# A nanobody against a Pontibacter lipid-binding hydrolase

The starting design is a 118-residue nanobody (VHH) that sits across strands and neighbouring loops of a lipid-binding hydrolase from Pontibacter.

Target sequence: MKLKYTLLLTLFLSLGFLTSCDDDDEEEIAYTATYPISGDWSVTFSIETAPGQFEPLVEHTEVLIYNTAANVPTEVWIDDEGHFWDFKVRTPININNLTFGGENLENMSYNSQVTVTDGQVFLNAVEVNNIMRDSIYFRVSFSDDEEPFGTIYHVYGHRSTGFE

Starting nanobody: EVQLQESGGGLVQAGGSLRLSCAASGSIFSGFVMGWYRQAPGKQREVVAVIDVLDDIYYVDSVKGRFTISRDNAKNTVYLQMNSLKPEDTAVYYCNVDYDWSVDDIEWGKGTLVTVSS

In silico complex, binder last:
């Protein structure tokens, strides 16, 4: 039974490949203009309590980064999905050096401003479960934070495979 | 497990130089925070220098212009070049590395003694 299904699946895949040069496999031909900055990121939000010493506030959480409707290589949405602060901001990017950030960005979740600084994607920079993953880092601050005002939150993590 | 090994300490006269090395084994540590700390007798461990994932560097004021932190990610090694050493720099020097993206588990080395004679 399984061998029969395997042969049929193989034949369908090879026929589809041979009969369609413009195969619609998104992995082969359809990255957004914002890849590799865009993706699902598994991150930790931390505060620096002393130089080089970080206290995690929220661990193993998700930040979504994705293209705007325009799908241009100059901006993305960054959305924490309410897991930390409840922010969604349109953020300038530079796809050539994989940087991103902006000051006083309008939060689409509610009336506030969010500043993203020092955003960087590092390709294949960390090992997760014996597989190399892209990593991400940025700093974020919020206009509606409490005293002391101007707290900088550090965000770092790796690309999620949807398995985490 | 990551293991850290400091080397390069010793006895030196004031005004002299030393270069400390800290080699990490067991895991890849690129893209993370590395630091040098020191503990003089009877004092708390204090930060000396930190290099972060963006290669931004912090120095404690007492060593600015005299000490230089650097790293070689291909060798999993962080360095501290110490110039114009003073008796006040006498301490055990420790390196650390923060490898855990999901939990802040800091690994420390065993330390290397630096003694600066007057």
């Amino acid at each position: 039974m399984k061998l029969k299904y395997t042969l049929l699946l193989t034949l369908f895949l090879s026929l589809g490949f041979l009969t369609s040069c413009d195969d619609d496999d998104e992995e082969e031909i359809a990255y957004t203009a914002t890849y590799p900055i865009s993706g699902d990121w598994s991150v930790t939000f931390s505060i620096e309590t002393a130089p080089g010493q970080f206290e995690p506030l929220v661990e193993h959480t998700e930040v979504l980064i994705y293209n705007t409707a325009a799908n241009v290589p100059t901006e993305v949405w960054i959305d924490d999905e309410g897991h930390f602060w409840d922010f969604k901001v349109r953020t300038p990017i530079n796809i050539n050096n994989l940087t991103f950030g902006g000051e006083n960005l309008e939060n689409m979740s509610y009336n506030s401003q969010v500043t993203v600084t020092d955003g960087q994607v590092f390709l294949n920079a960390v090992e997760v479960n014996n597989i190399m993953r892209d990593s991400i880092y940025f700093r974020v601050s919020f206009s509606d934070d409490e005293e002391p005002f101007g707290t900088i939150y550090h965000v770092y993590g790796h690309r999620s495979t949807g398995f985490e | 497990e990551v293991q850290l090994q400091e080397s390069g300490g010793g006895l030196v006269q004031a005004g002299g130089s030393l270069r400390l090395s800290c080699a990490a084994s067991g895991s890849i540590f690129s893209g993370f925070v590395m630091g040098w700390y020191r503990q003089a007798p009877g004092k708390q461990r204090e930060v000396v220098a930190v290099i972060d994932v963006l290669d931004d560097i912090y120095y404690v004021d007492s060593v600015k212009g005299r000490f230089t932190i650097s790293r070689d990610n291909a060798k999993n090694t962080v360095y501290l070049q110490m110039n114009s050493l003073k008796p006040e720099d006498t301490a055990v020097y420790y390196c650390n590395v923060d490898y855990d993206w999901s939990v802040d588990d800091i690994e420390w080395g065993k330390g290397t003694l630096v003694t600066v004679s007057s």

Numbering runs sequentially along each chain, without an antibody scheme. CDR1 rests against target F54, M132 and Y156. CDR2 reaches from target P51 to F122 and Y137, and its D52 and D56 form salt bridges with target R139. In CDR3, W101 lies against target Y156.

Structures and outcomes here are computed rather than measured, with each effect inferred by comparing how predicted interfaces score. Every mutant is built on the best design so far, called the reference, and judged against it.

## CDR3's edge and the contacts around target P51 and F54

The first mutant carries S102N in CDR3, where serine only grazes target T44, E59 and H60. Predicted binding is improved, and this becomes the reference. N102 settles against target P56, and the backbones of binder W101 and V103 gain hydrogen bonds to target S46 and F54, although binder F32 leaves target Y156. Asparagine probably favors a loop shape that pairs with the target strand.

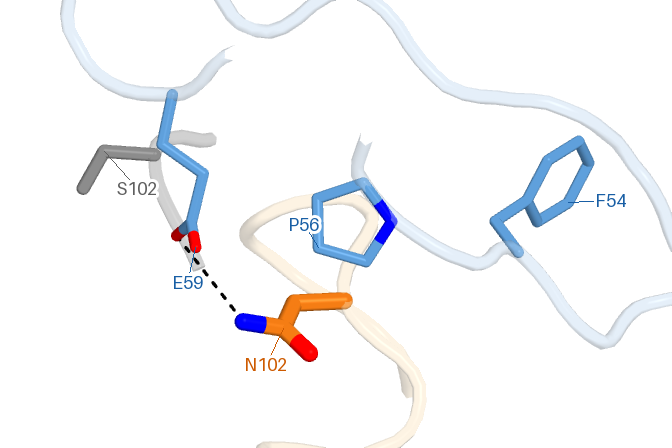
S102N near target F54, P56 and E59, with the old binder overlaid on the new pose, the old side chain gray, the new one orange and target residues blue. Dashes in these pictures mark polar contacts in a single prediction; some don't hold up in repeat predictions, and the text doesn't count them.

V33A shortens a side chain touching target F54, while D56Y replaces an acid paired with target R139. The mutant comes out far behind in the prediction and cannot be placed reliably. Losing either the nonpolar contact or the charge pair could be responsible.

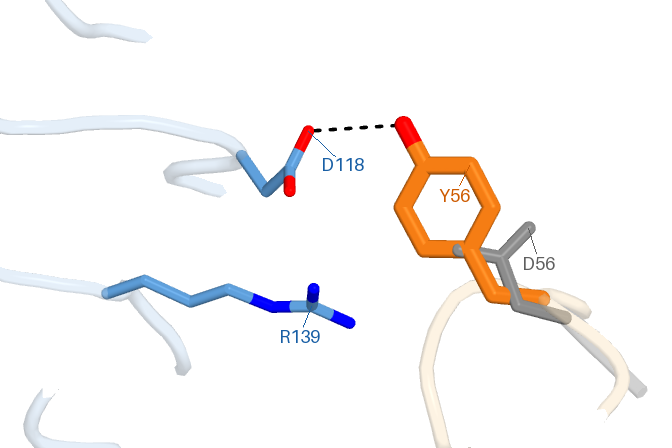
D56Y beside target D118 and R139.

Y58T replaces a CDR2 ring that lies against target P51. Computed binding goes down. Threonine still reaches the proline, but probably covers it less well than a flat aromatic face does.

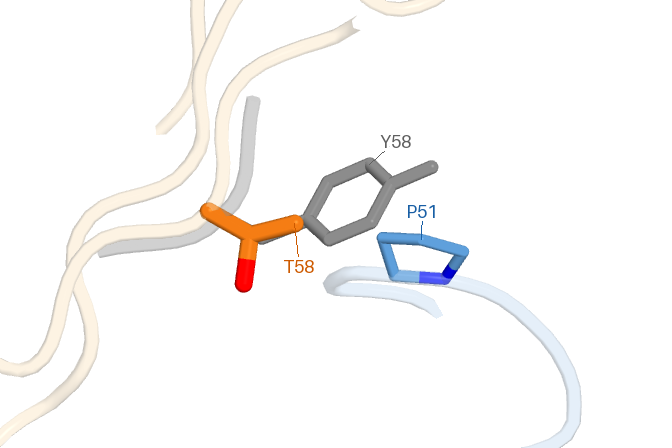
Y58T beside target P51.

N102V changes the residue resting on target P56. Predicted binding is sharply reduced. Valine only brushes target E59, and two links disappear: binder V103's backbone bond to target F54 and binder D56's salt bridge to target R139. A side chain that branches so close to the backbone may resist the loop shape asparagine allows.

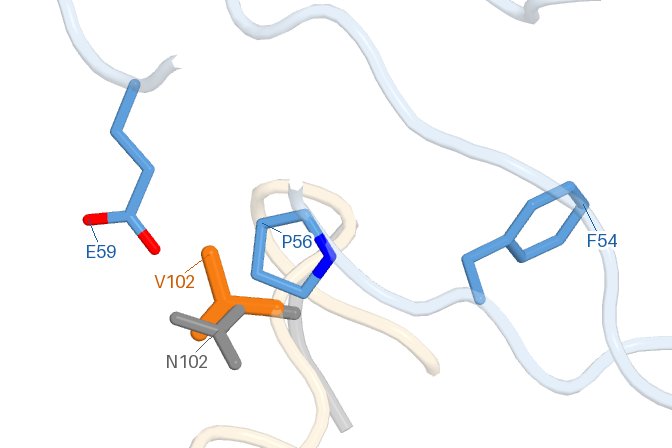
N102V with target F54, P56 and E59.

## The CDR1 rim and the CDR2 patch at target Y137

I28L alters a CDR1 residue that has no consistent partner in the current reference. Predicted binding is essentially unchanged, and the edit is not kept. Leucine finds no lasting contact either, which likely explains the tie.

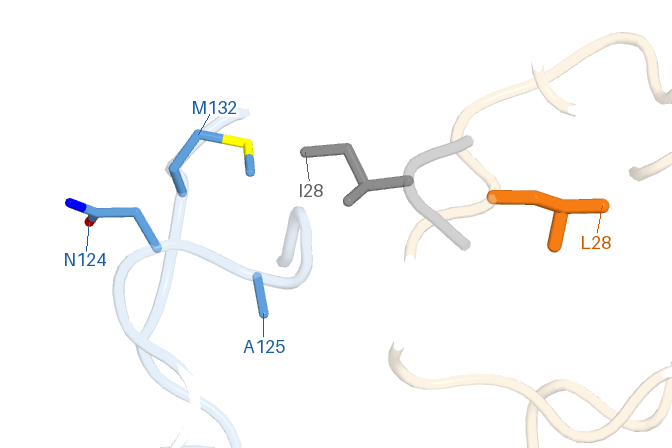
I28L near target N124, A125 and M132.

The next mutant combines L54T, at a leucine lying across target D118, Q120 and Y137, with N102I, at the contact with target P56. It is far inferior by the score, with no dependable placement. Isoleucine branches like valine and may share its problem at 102, while threonine offers less nonpolar surface at 54. Their effects cannot be separated.

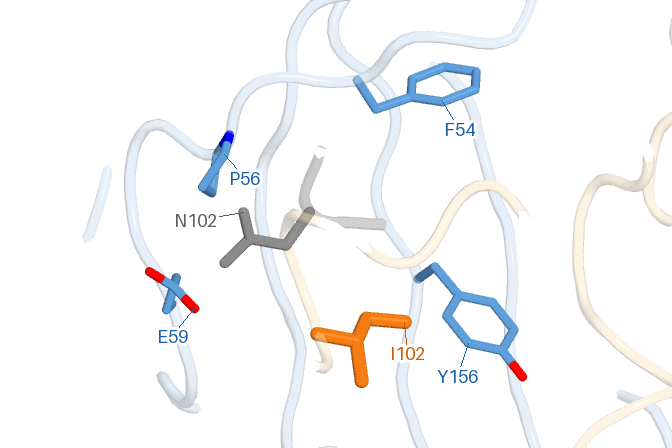
N102I overlaid on the earlier pose, with target F54, P56, E59 and Y156.

I28V trims the unengaged rim residue, and L54N puts an amide where leucine meets target D118, Q120 and Y137. Computed binding drops steeply, and the docking becomes uncertain. Since position 28 contributes no regular contact, the polar replacement at 54 is the likelier cause, though it is not tested alone.

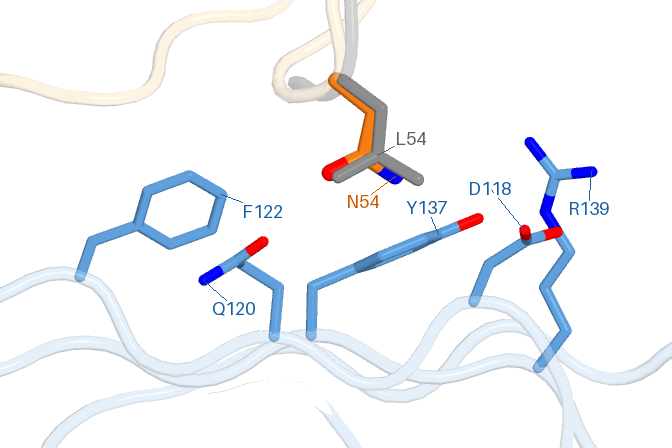
L54N overlaid on the earlier pose, with target D118, Q120, F122 and Y137.

## The acidic residues of CDR3

D98I replaces an aspartate that skims target F54, and D100E lengthens one with no regular partner. This mutant falls far behind in the prediction. I98 does press against target F54, and E100 grazes target Y156, but the nanobody shifts. Binder Y37 and W101 lose hydrogen bonds to target P51 and S46, and binder L54 leaves target Q120. The new hydrophobic contact seems to come at the expense of the wider fit.

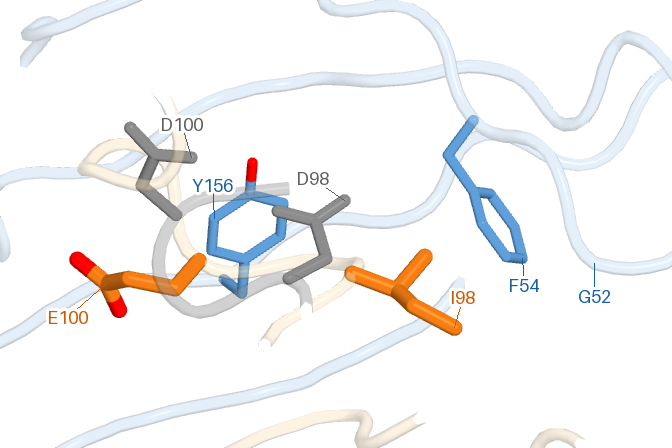
D98I and D100E with target G52, F54 and Y156.

D100E is then paired with I28N, so neither original residue holds the target consistently. The result is about level by the score, and the reference stays. N28 lightly touches target N124, A125 and M132, as E100 does target H60. Both positions look tolerant, which points toward D98I as the trouble in the previous mutant.

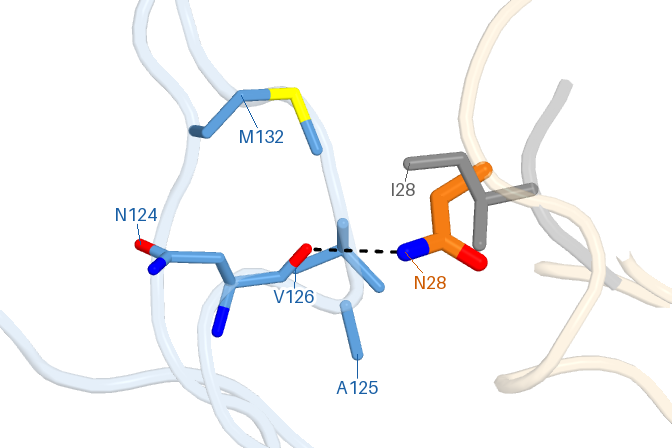
I28N near target N124, A125, V126 and M132.

## CDR2 packing and the middle of CDR1

L54G and Y58G remove the leucine covering target D118, Q120 and Y137 and the ring against target P51. Predicted binding is greatly reduced, and no trustworthy arrangement emerges. Two glycines probably cost contact surface and loosen CDR2 as well.

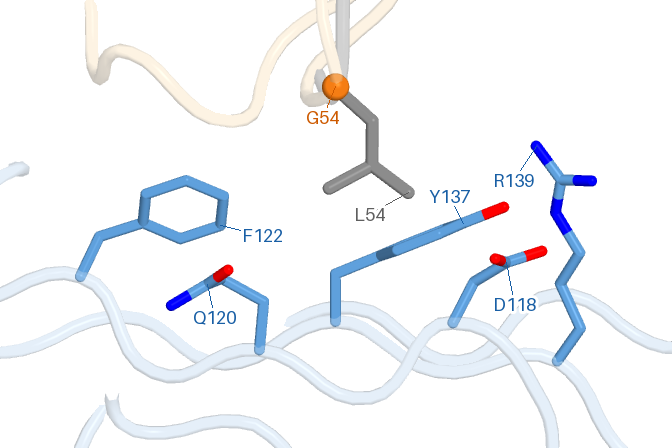
L54G overlaid on the earlier pose, with target D118, Q120, F122 and Y137.

S30I enlarges a residue just reaching target F122 and A125, while V50F enlarges one against target P51 and G52. The pair is much inferior by the score. I30 meets target A125, F50 keeps valine's partners, and binder F32 gains target F54, Y137 and Y156. However, the hydrogen bonds from binder Y37 and W101 are lost, along with W101's contact with target Y137. The added bulk may keep these groups from seating properly.

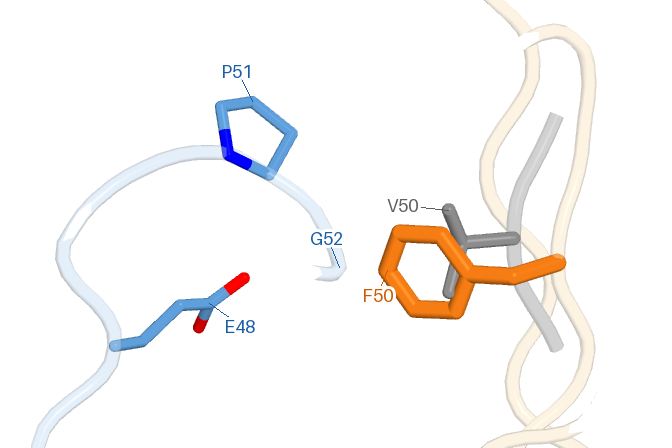
V50F with target E48, P51 and G52.

G31A adds a methyl group where glycine faintly contacts target Y156. Computed binding goes down. Alanine has no stable partner and the pose moves. Binder F32 gains the same aromatic neighbours as before, but Y37 and W101 again lose their hydrogen bonds, and W101 leaves target F54. This stretch of CDR1 may need the backbone freedom of a glycine.

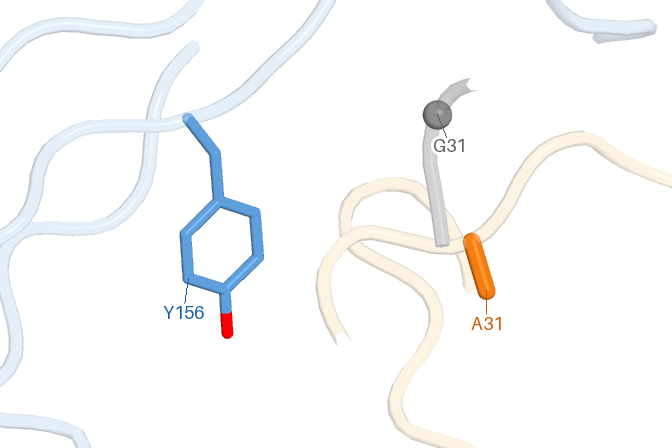
G31A beside target Y156.

## Position 101 and the aromatic surface around target Y156

D56R reverses the charge facing target R139. Alongside it, W101M replaces a ring that contacts target F54, Y137, H154 and Y156, at a residue whose backbone bonds to target S46. The mutant comes out ahead in the prediction and becomes the reference.

R56 forms a salt bridge with target D118 and a hydrogen bond with target Y137, despite sitting near the positive target R139, which loses its bridge to binder D52. M101 keeps tryptophan's contacts. Arginine's reach and methionine's flexibility could both help, but neither edit can be credited alone.

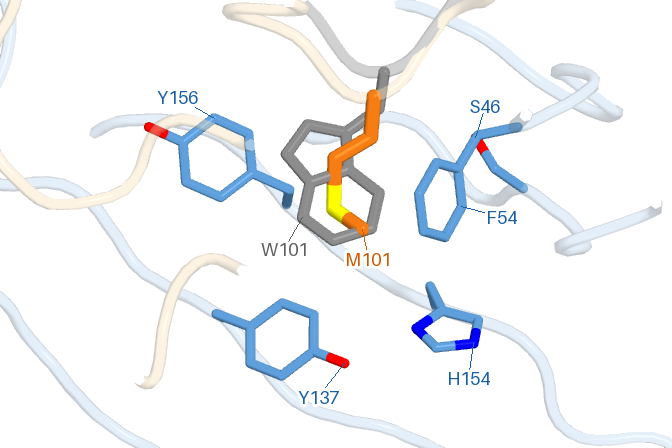
W101M among target S46, F54, Y137, H154 and Y156.

F29S removes a ring now lying against target A125 and M132, and M101G removes the side chain nestled among the target's aromatics. Predicted binding falls heavily, leaving no reliable pose. The likely cause is lost hydrophobic surface at one or both sites.

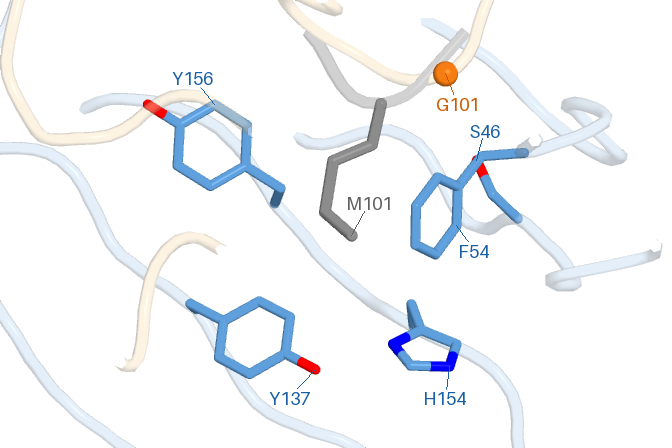
M101G overlaid on the earlier pose, with target S46, F54, Y137, H154 and Y156.

## CDR1 along target A125 and Y156

S30G changes the serine that brushes target F122 and A125, while G31A changes a glycine whose backbone now bonds to target Y156. This mutant is superior by the score and becomes the reference.

G30 makes a backbone-to-backbone hydrogen bond with target A125 and takes over the bond to target Y156, while A31 has no steady partner. Binder F32 gains target F54, Y137 and Y156, as M101 gives up target Y137 and V103 its packing against target F54. G31A alone was unfavorable in an earlier reference, so moving the glycine may preserve flexibility while letting the backbone approach more closely. F32's contacts cannot be the whole explanation, since losing mutants gained them too.

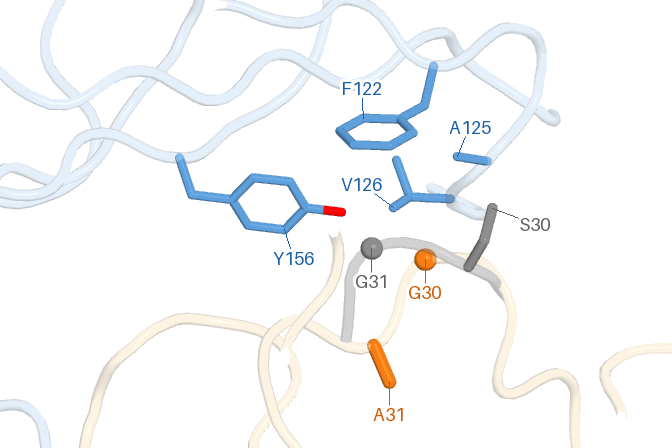
S30G and G31A with target F122, A125, V126 and Y156.

G30S and M101W restore two starting residues. The glycine bonds to target A125 and Y156, and the methionine touches target T44, S46, F54 and H154 through Y156. Computed binding goes far down. S30 still bonds to both partners, but W101 lacks the bond to target S46 and the contacts with target H154 and V155. Binder N102 leaves target P56, V103 loses its backbone bond, and V53 leaves target Y156. Tryptophan was accommodated earlier, so its bulk may suit this particular arrangement poorly, though serine could contribute.

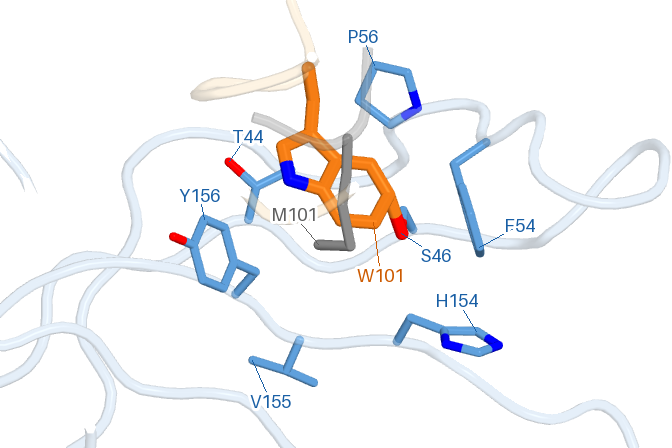
M101W with target T44, S46, F54, P56, H154, V155 and Y156.

F29N replaces the ring on target A125, and F32V the ring among target F54, Y137 and Y156. Predicted binding is reduced. N29 scarcely reaches target A125, and V32 keeps the tyrosines but misses target F54. Binder V103 gains target Q53, but V53 loses target Y156 and M101 loses target T44 and V155. The smaller side chains probably fill this surface less completely.

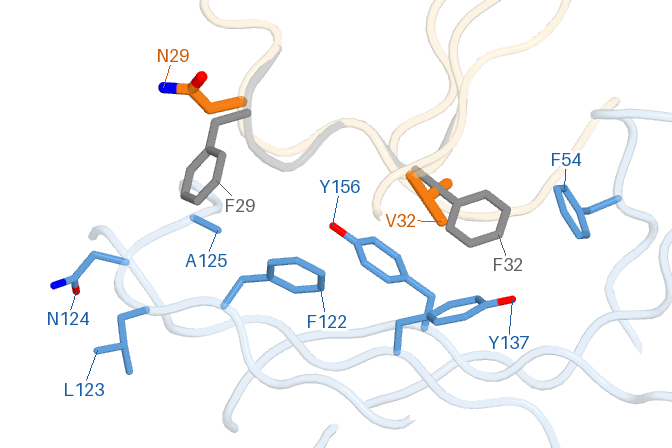
F29N and F32V with target F54, F122, A125, Y137 and Y156.

## What this target wants from a binder

The best design is the reference established by S30G and G31A, which also carries D56R, W101M and S102N. Its predicted binding is greatly improved over the start, and its interface is modelled with confidence.

Final nanobody: EVQLQESGGGLVQAGGSLRLSCAASGSIFGAFVMGWYRQAPGKQREVVAVIDVLDRIYYVDSVKGRFTISRDNAKNTVYLQMNSLKPEDTAVYYCNVDYDMNVDDIEWGKGTLVTVSS

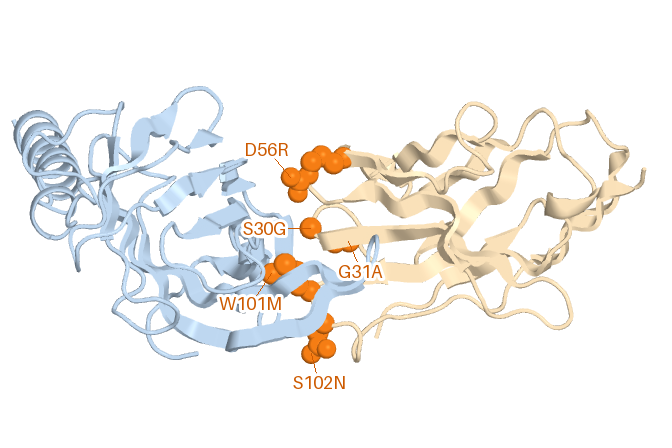
The whole final complex, with the target pale blue, the binder pale orange and side chains that differ from the start as orange spheres.

The predictions favor nonpolar cover over target F54, F122, Y137 and Y156, supplied by binder F32, V33, V53, L54 and a flexible M101. At the edges, they favor an aromatic Y58 against target P51 and retain F29 against target A125. A long, positive side chain at binder position 56 can reach target D118 and Y137, although its benefit is seen only together with M101.

They also favor residues that let the backbone make hydrogen bonds: glycine at 30, beside A31, for target A125 and Y156, and asparagine at 102, which appears to align CDR3 with target S46 and F54. Binder positions 28 and 100 look tolerant of the changes tried.

The predictions argue against branching near the backbone at 102 and against threonine at 58. On the less certain evidence of paired edits, avoid small or polar residues at 54, shrinking 29, 32 or 33, removing the side chain at 101, and adding hydrophobic bulk at 30, 50 or 98. Extra contacts tend not to raise predicted binding when they cost the hydrogen bonds that hold the loops against the target.